Side-chain replacements in a minibinder against gluconokinase

The target is bacterial gluconokinase: MGPRQHHRRSQRRRLAGVESQPGVKTGRSALPSPVVVMGVSGSGKSTVGEALAQRLRVPFLDADALHPPANIAKMAAGEPLDDHDRYPWLERVGEWLAGHCGAGVVSCSALKREYRDRLRAYCPCAEFLHLNGSPELIGRRLTGRSGHFMPAELLRSQFDTLEPLGADEAGVGLDAGRDVADIVDTFLSHCATRQDR

The starting binder is a 77-residue minibinder: GVSPEEREWLRRIVWKYRRGYAPLLDYAAELAGLDPSKLSDAEKIEIAIDNPDIRRQLRDSVIEMRINTPDAEKYAN

Here is the predicted structure of the unmutated complex.
């Protein structure tokens, strides 16, 4: 059994008073919708997602923790997941988002528009943050010499699979090469501007 | 230590994708003070699994591939 087959993250309780304070307009304390941090392997989804959730004092979920037992067994057997495996998992992620409206952040690769559409079926207000990096930038993070590795052709397959956010999708793409704090600040500014429209 | 079950799991999957894992396997051999060009792929895999940091990287990479690379089978050896 691999030590990271399933992220088991306890959700932290949030102070109830933060959620019930009307009149707060800045993006630093709360968002009107839950956030999905998306991107390829090595883009920084969990790092940015944890930082964003900590800034907002809301729960963070790594979506990989919600894989049903059948997917866990398939991965343990060494088989890749297909889309029929992903659909029940995406439903669980969508249900989590719906239960955390305005108060949650999830990291989920969400590479295809179809996957994002399934999440939005459960939570239409979900906001997407795409951590967008070049194959060269992301590849440099995944050589093994800095503690993380992904075969180059498998990373390329993820880039080939990636469908960037459409203009009609709620969210923004930000440069994965920027500092985490800068990414979080920029995303919160984006959300505050959208809210004022 | 690595359990026999975890070693067998990593061995099977890393062998299947050994061409793509070759840079990390070569690096593991170098960290062990060995010349990768004088080792078989099977030997390099065992050396890599024996190194706790490289084993963690292999484990994390294999899990990530299974989740996020739908067409991974086309890169199997």
């Amino acid at each position: 059994m691999g030590p990271r087959q399933h992220h088991r993250r306890s959700q932290r309780r949030r102070l109830a008073g933060v959620e019930s304070q009307p009149g707060v307009k800045t993006g630093r304390s709360a968002l009107p919708s839950p956030v999905v941090v998306m991107g390829v392997s090595g883009s920084g989804k969990s790092t940015v997602g944890e930082a964003l959730a900590q800034r907002l004092r809301v729960p963070f979920l790594d979506a990989d923790a919600l894989h049903p037992p059948a997917n866990i067994a398939k991965m343990a057997a060494g088989e890749p997941l297909d889309d029929h495996d992903r659909y029940p998992w995406l439903e669980r992620v969508g249900e989590w988002l719906a239960g955390h409206c305005g108060a949650g952040v999830v990291s989920c690769s969400a590479l295809k528009r179809e996957y994002r559409d399934r999440l939005r079926a459960y939570c239409p207000c979900a906001e997407f943050l795409h951590l967008n990096g070049s194959p060269e930038l992301i590849g440099r993070r995944l050589t093994g010499r800095s503690g993380h590795f992904m075969p180059a052709e498998l990373l390329r397959s993820q880039f080939d699979t990636l469908e960037p956010l459409g203009a009609d999708e709620a969210g923004v793409g930000l440069d994965a090469g920027r500092d985490v704090a800068d990414i979080v600040d920029t995303f919160l500014s984006h959300c505050a501007t959208r809210q004022d429209r | 230590g690595v359990s026999p079950e975890e070693r067998e799991w990593l061995r099977r999957i890393v062998w299947k994708y050994r061409r793509g894992y070759a840079p990390l396997l070569d690096y593991a051999a170098e960290l062990a003070g060995l010349d990768p060009s004088k080792l078989s792929d099977a030997e390099k895999i065992e050396i890599a699994i024996d190194n706790p940091d490289i084993r963690r990287q292999l484990r994390d990479s294999v899990i990530e591939m299974r989740i996020n690379t739908p067409d991974a089978e086309k890169y199997a050896n």

Every structure and effect described here is a prediction, and none comes from a binding experiment.

Round 1. R19Q+Q57E alters binder Arg19, which has no stable contact, and Gln57, which lies against target Gly144, Gly147 and His148 and hydrogen-bonds to the backbones of Gly144 and His148. The pair is computed to be strongly unfavorable, and the starting design remains the parent. The variant cannot be placed reliably on the target. Glutamate lacks glutamine's amide donor and may suit the backbone carbonyls poorly, though the two replacements cannot be separated.

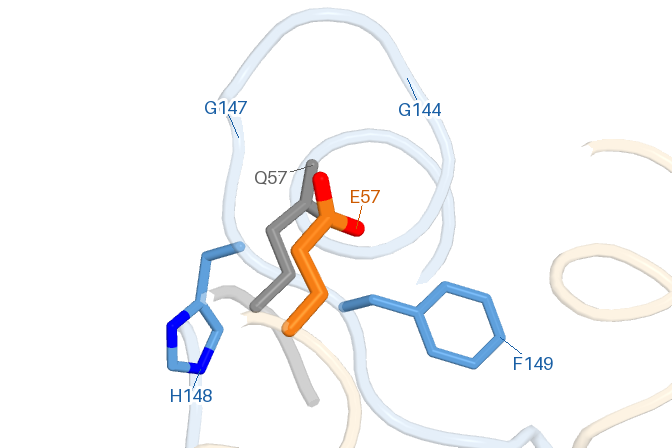
Q57E near target Gly144, Gly147, His148 and Phe149, with the old side chain gray, the new one orange and target residues blue. Dashes in these pictures mark polar contacts in a single prediction; the text goes by what most predictions agree on, which may be fewer bonds.

Round 2. In E64D+A72Q, binder Glu64 starts out hydrogen-bonded to target Ser41, touching Met150 and close to the like charge of the target's own Asp64. Binder Ala72 only grazes Leu154. The change is computed to be favorable, and this variant becomes the parent. The new aspartate keeps Ser41 and Met150 and adds a hydrogen bond to Gln158, while Gln72 reaches target Pro80. The shorter acid may ease charge repulsion, but either replacement could supply the gain.

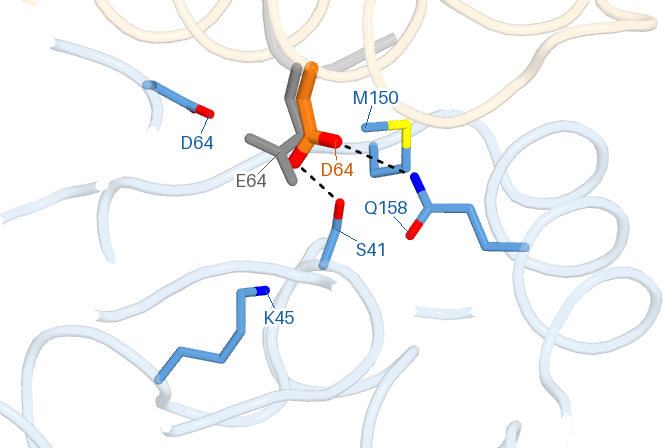
E64D with target Ser41, Lys45, Asp64, Met150 and Gln158.

Round 3. R66Y replaces a binder arginine that rests on target Met75, Gly78, Glu79 and Pro80, hydrogen-bonds to the Gly78 backbone and pairs its main chain with that of Leu81. Tyrosine is computed to be favorable and is carried forward. It retains these contacts apart from the Leu81 bond, and binder Arg12 gains a hydrogen bond to the target Ala76 backbone. A neutral, less flexible side chain may suit this methionine and proline surface better.

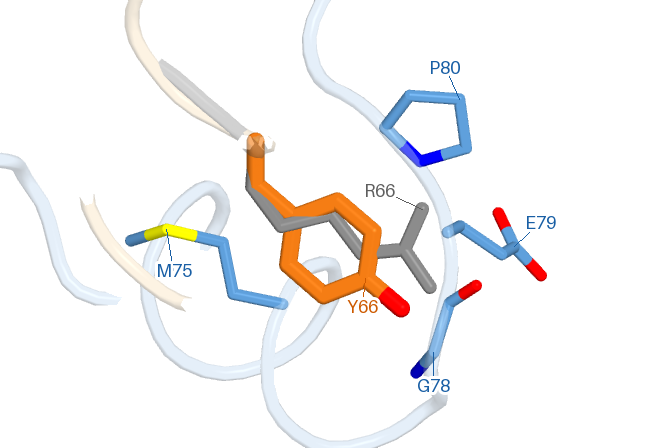
R66Y beside target Met75, Gly78, Glu79 and Pro80.

Round 4. R19N+Y75Q changes binder Arg19, now brushing target Glu153, and Tyr75, which covers Glu153, Leu154 and Ser157. The combination is computed to be highly unfavorable, so the parent stays. Neither new residue holds a contact. Binder Ile67 also leaves target Asp64, and Gln72 leaves Pro80. Losing the aromatic cover over this target helix is a plausible cause, although Asn19 may contribute.

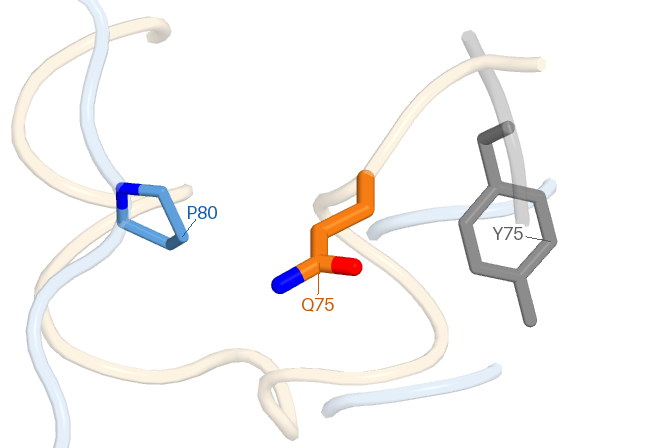
Y75Q and target Pro80, with the old binder superimposed on the new pose.

Round 5. Binder Ser61 hydrogen-bonds to the backbone of target Phe149, and Glu73 lightly contacts Pro80. Replacing them through S61E+E73M is computed to be very unfavorable, and the parent is kept. Glu61 preserves the Phe149 bond and adds one to His148, while Met73 settles against Pro80. However, the binder shifts: Tyr17 meets target Phe149 and Pro151, but Trp9 loses its bonds to the Met75 and Ala76 backbones and Ile13 leaves Gly78. The longer residue at 61 may gain its local contacts at the expense of the overall fit.

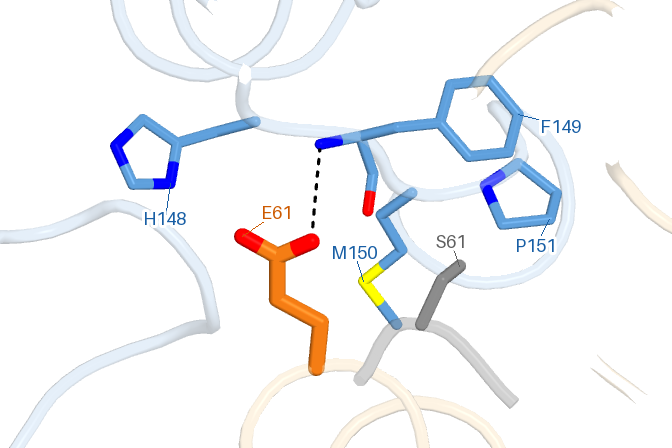
S61E next to target His148, Phe149, Met150 and Pro151.

Round 6. D64W+T69W puts tryptophans in place of binder Asp64, which bonds to target Ser41 and Gln158, and Thr69, which skims Arg86, Leu154, Ser157 and Gln158. The result is computed to be strongly unfavorable and is discarded. Trp64 touches Ser41, Met150 and Gln158 without the aspartate's hydrogen bonds. Trp69 lies against Ser157 and Gln158, and its backbone bonds to Arg86. Added bulk seems a poor substitute for polar pairing here, though neither ring is tested alone.

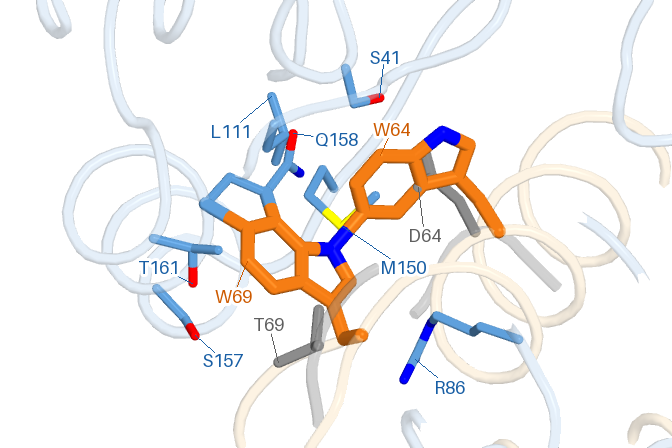
T69W and D64W among target Ser41, Arg86, Leu111, Met150, Ser157, Gln158 and Thr161.

Round 7. I13T+T69N alters binder Ile13, which touches target Gly78, and the loosely engaged Thr69. Together the replacements are computed to be favorable, giving a new parent. Thr13 makes no lasting contact, and binder Arg12 loses its Ala76 bond. Asn69, however, nestles against target Leu154 and hydrogen-bonds to its backbone and to Ser157 and Gln158. A compact amide can both donate and accept hydrogen bonds, which may explain the gain, but its effect is not isolated from that of Thr13.

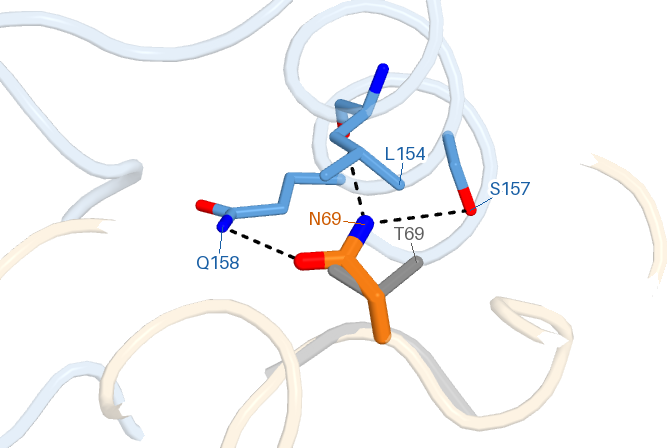
T69N alongside target Leu154, Ser157 and Gln158.

Round 8. Y27E+Q57N replaces binder Tyr27, which leans on target Gly144 and Arg145, and Gln57, with its bonds to the Gly144 and His148 backbones. This pair is computed to be heavily unfavorable, leaving the parent in place. Glu27 finds no steady partner, and Asn57 touches only Gly147. The salt bridge from binder Glu30 to target Arg145 disappears, as does the bond from Arg56 to the Gly147 backbone. The shorter amide probably cannot reach its partners, and removing the ring may loosen the same loop further.

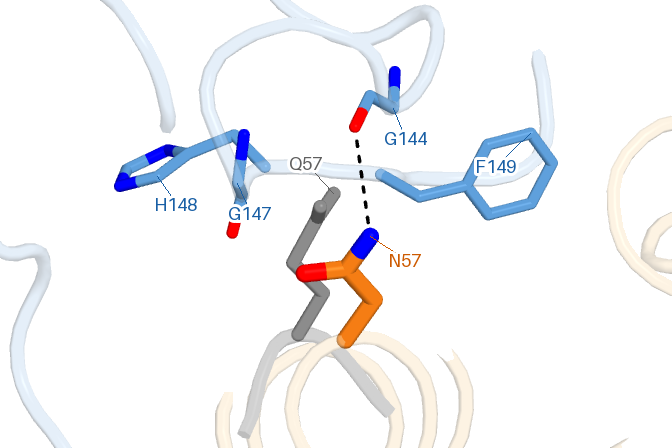
Q57N near target Gly144, Gly147, His148 and Phe149.

Round 9. L24I exchanges the binder leucine that contacts target Phe149 for its isomer. The effect is computed to be neutral, and the parent keeps leucine. Ile24 also meets Phe149, suggesting that either branching pattern supplies enough nonpolar surface.

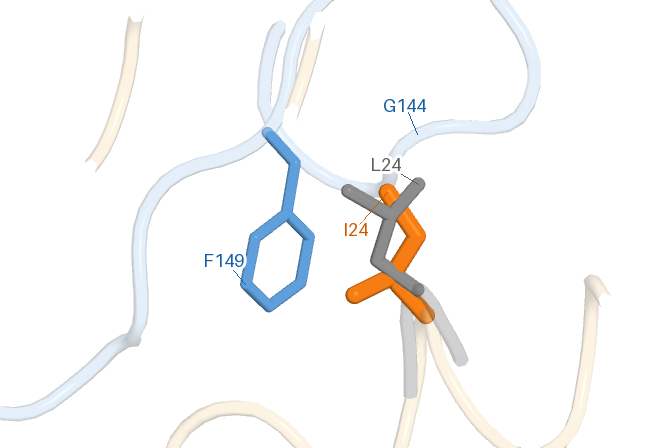
L24I with target Gly144 and Phe149.

Round 10. L24R+Q57K introduces positive charges at binder Leu24, beside target Phe149, and Gln57, which grips the neighboring loop backbone. The variant is computed to be strongly unfavorable and is dropped. No trustworthy binding arrangement emerges, so its contacts cannot be read. Long charged side chains may be hard to accommodate in place of a hydrophobic contact and a neutral amide, and target Arg145 nearby could add repulsion.

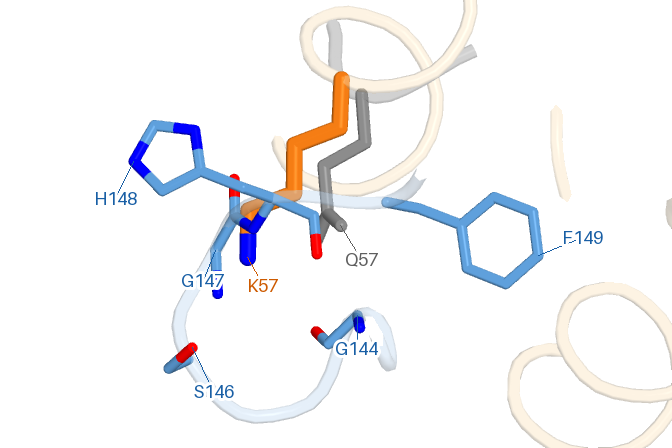
The Q57K variant overlaid on the parent's pose, with target Gly144, Ser146, Gly147, His148 and Phe149.

Round 11. G20L+L24H changes binder Gly20, in faint contact with target Phe149 and Pro151, along with Leu24 against Phe149. The outcome is computed to be unfavorable, so the parent stands. Leu20 reaches Pro151, Glu153 and Leu154, His24 touches Gly144 and Phe149, and binder Glu5 and Trp9 meet the target's N-terminus. Yet binder Pro23 loses Phe149, Tyr27 loses Gly144, and the Glu30 salt bridge to Arg145 breaks. Extra bulk at 20 or a polar ring at 24 may disturb how the first helix sits.

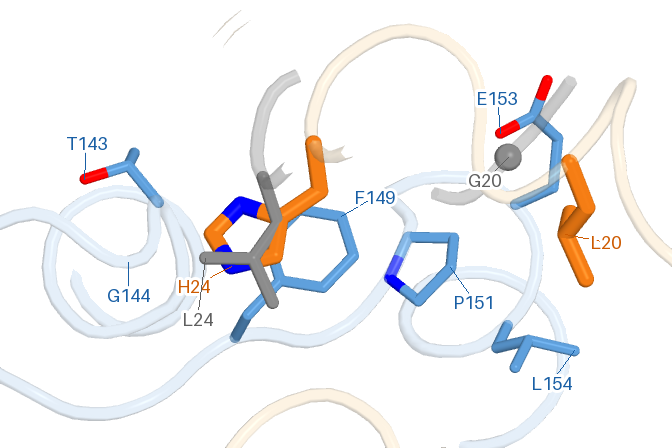
G20L and L24H with target Thr143, Gly144, Phe149, Pro151, Glu153 and Leu154.

Round 12. Y66T shrinks binder Tyr66, which spans target Met75, Gly78, Glu79 and Pro80 and, in the current parent, bonds to the backbones of Gly78 and Leu81. Threonine is computed to make little difference, and tyrosine is retained. Thr66 keeps Met75, Pro80 and the Leu81 bond, while binder Gln72 picks up a bond to the Gly78 backbone. The ring thus appears dispensable, so the gain in round 3 may owe more to removing arginine than to adding an aromatic group.

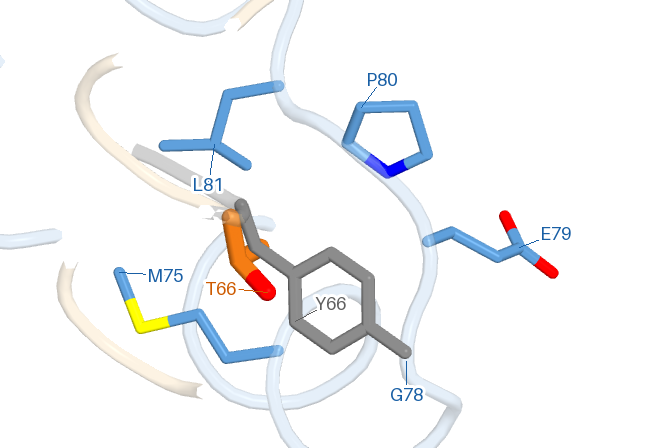
Y66T beside target Met75, Gly78, Glu79, Pro80 and Leu81.

Round 13. Binder Pro23 sits against target Phe149, and P23F gives it a much larger side chain. This replacement is computed to be unfavorable and is not adopted. Phe23 touches both Thr143 and Phe149, but binder Tyr27 loses Gly144. The ring may crowd the target loop, or proline's rigidity may help shape this part of the binder.

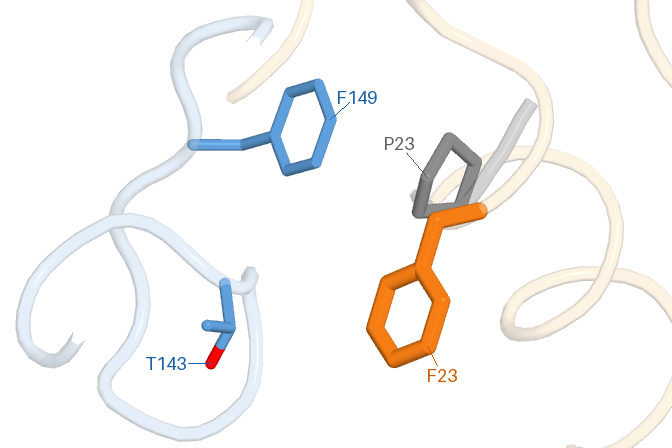
P23F near target Thr143 and Phe149.

Round 14. Y21I+L24W reshapes the binder surface around target Phe149, which both old residues touch, with Tyr21 also contacting Pro151. The pair is computed to be severely unfavorable, and the parent is unchanged. The prediction does not settle on a dependable complex. Isoleucine may fail to replace the flat ring at 21, or tryptophan may be too large at 24.

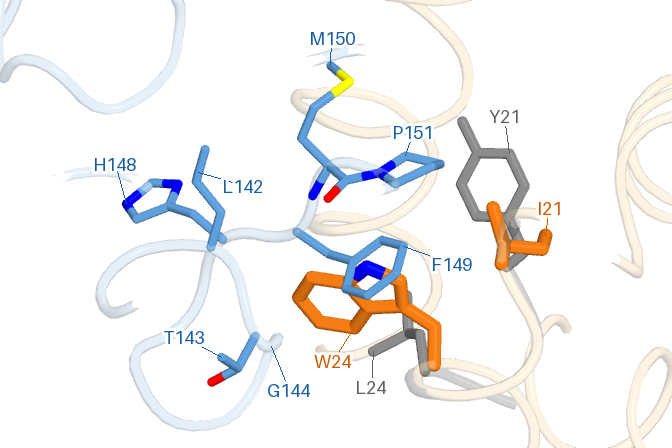
The L24W and Y21I variant overlaid on the parent's pose, with target Leu142, Thr143, Gly144, His148, Phe149, Met150 and Pro151.

Round 15. Y21F removes only the hydroxyl from binder Tyr21, the neighbor of target Phe149 and Pro151. The change is computed to be essentially neutral, and the parent keeps tyrosine. Phe21 holds the same contacts, so the hydroxyl appears to add little.

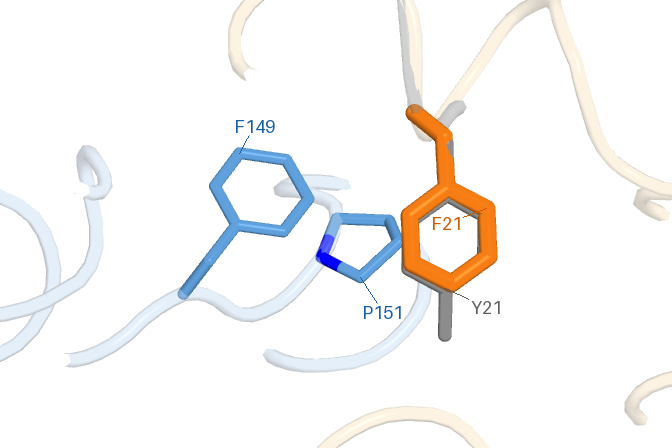
Y21F with target Phe149 and Pro151.

The best design is the parent from round 7, carrying I13T+E64D+R66Y+T69N+A72Q. It is computed to be far more favorable than the starting binder, with a confidently predicted interface.

Its sequence is: GVSPEEREWLRRTVWKYRRGYAPLLDYAAELAGLDPSKLSDAEKIEIAIDNPDIRRQLRDSVIDMYINNPDQEKYAN

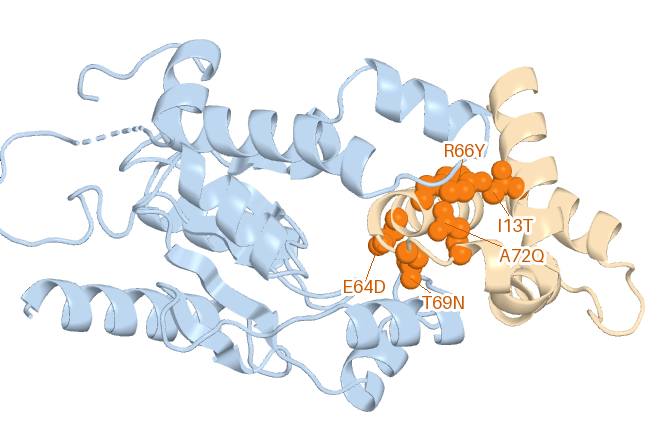
The whole final complex, with the target pale blue, the binder pale orange and side chains that differ from the start as orange spheres.

The predictions favor a close nonpolar fit around target Phe149: tyrosine or phenylalanine at binder position 21, proline at 23 and leucine or isoleucine at 24. Along the adjoining target loop, they favor keeping Gln57, Arg56 and Ser61 for backbone hydrogen bonds, with Tyr27 and Glu30 engaging Arg145. Every variant that alters Gln57 fares much worse, although each carries a second replacement.

Near target Ser41, Ser157 and Gln158, the preferred designs use short polar side chains, Asp64 and Asn69, while binder Met65 and Tyr75 cover Leu154. Position 66 accepts tyrosine or threonine against target Met75 and Pro80. Binder Trp9, Ile67 and Asn68 also contribute contacts but are never varied.

The predictions argue against phenylalanine at 23 and, less certainly because these changes come in pairs, against added bulk at 20, 24, 61, 64 and 69, charge at 24 or 57, and loss of the rings at 21, 27 and 75. On this target, new contacts tend not to pay when they displace established hydrogen bonds or the salt bridge to Arg145.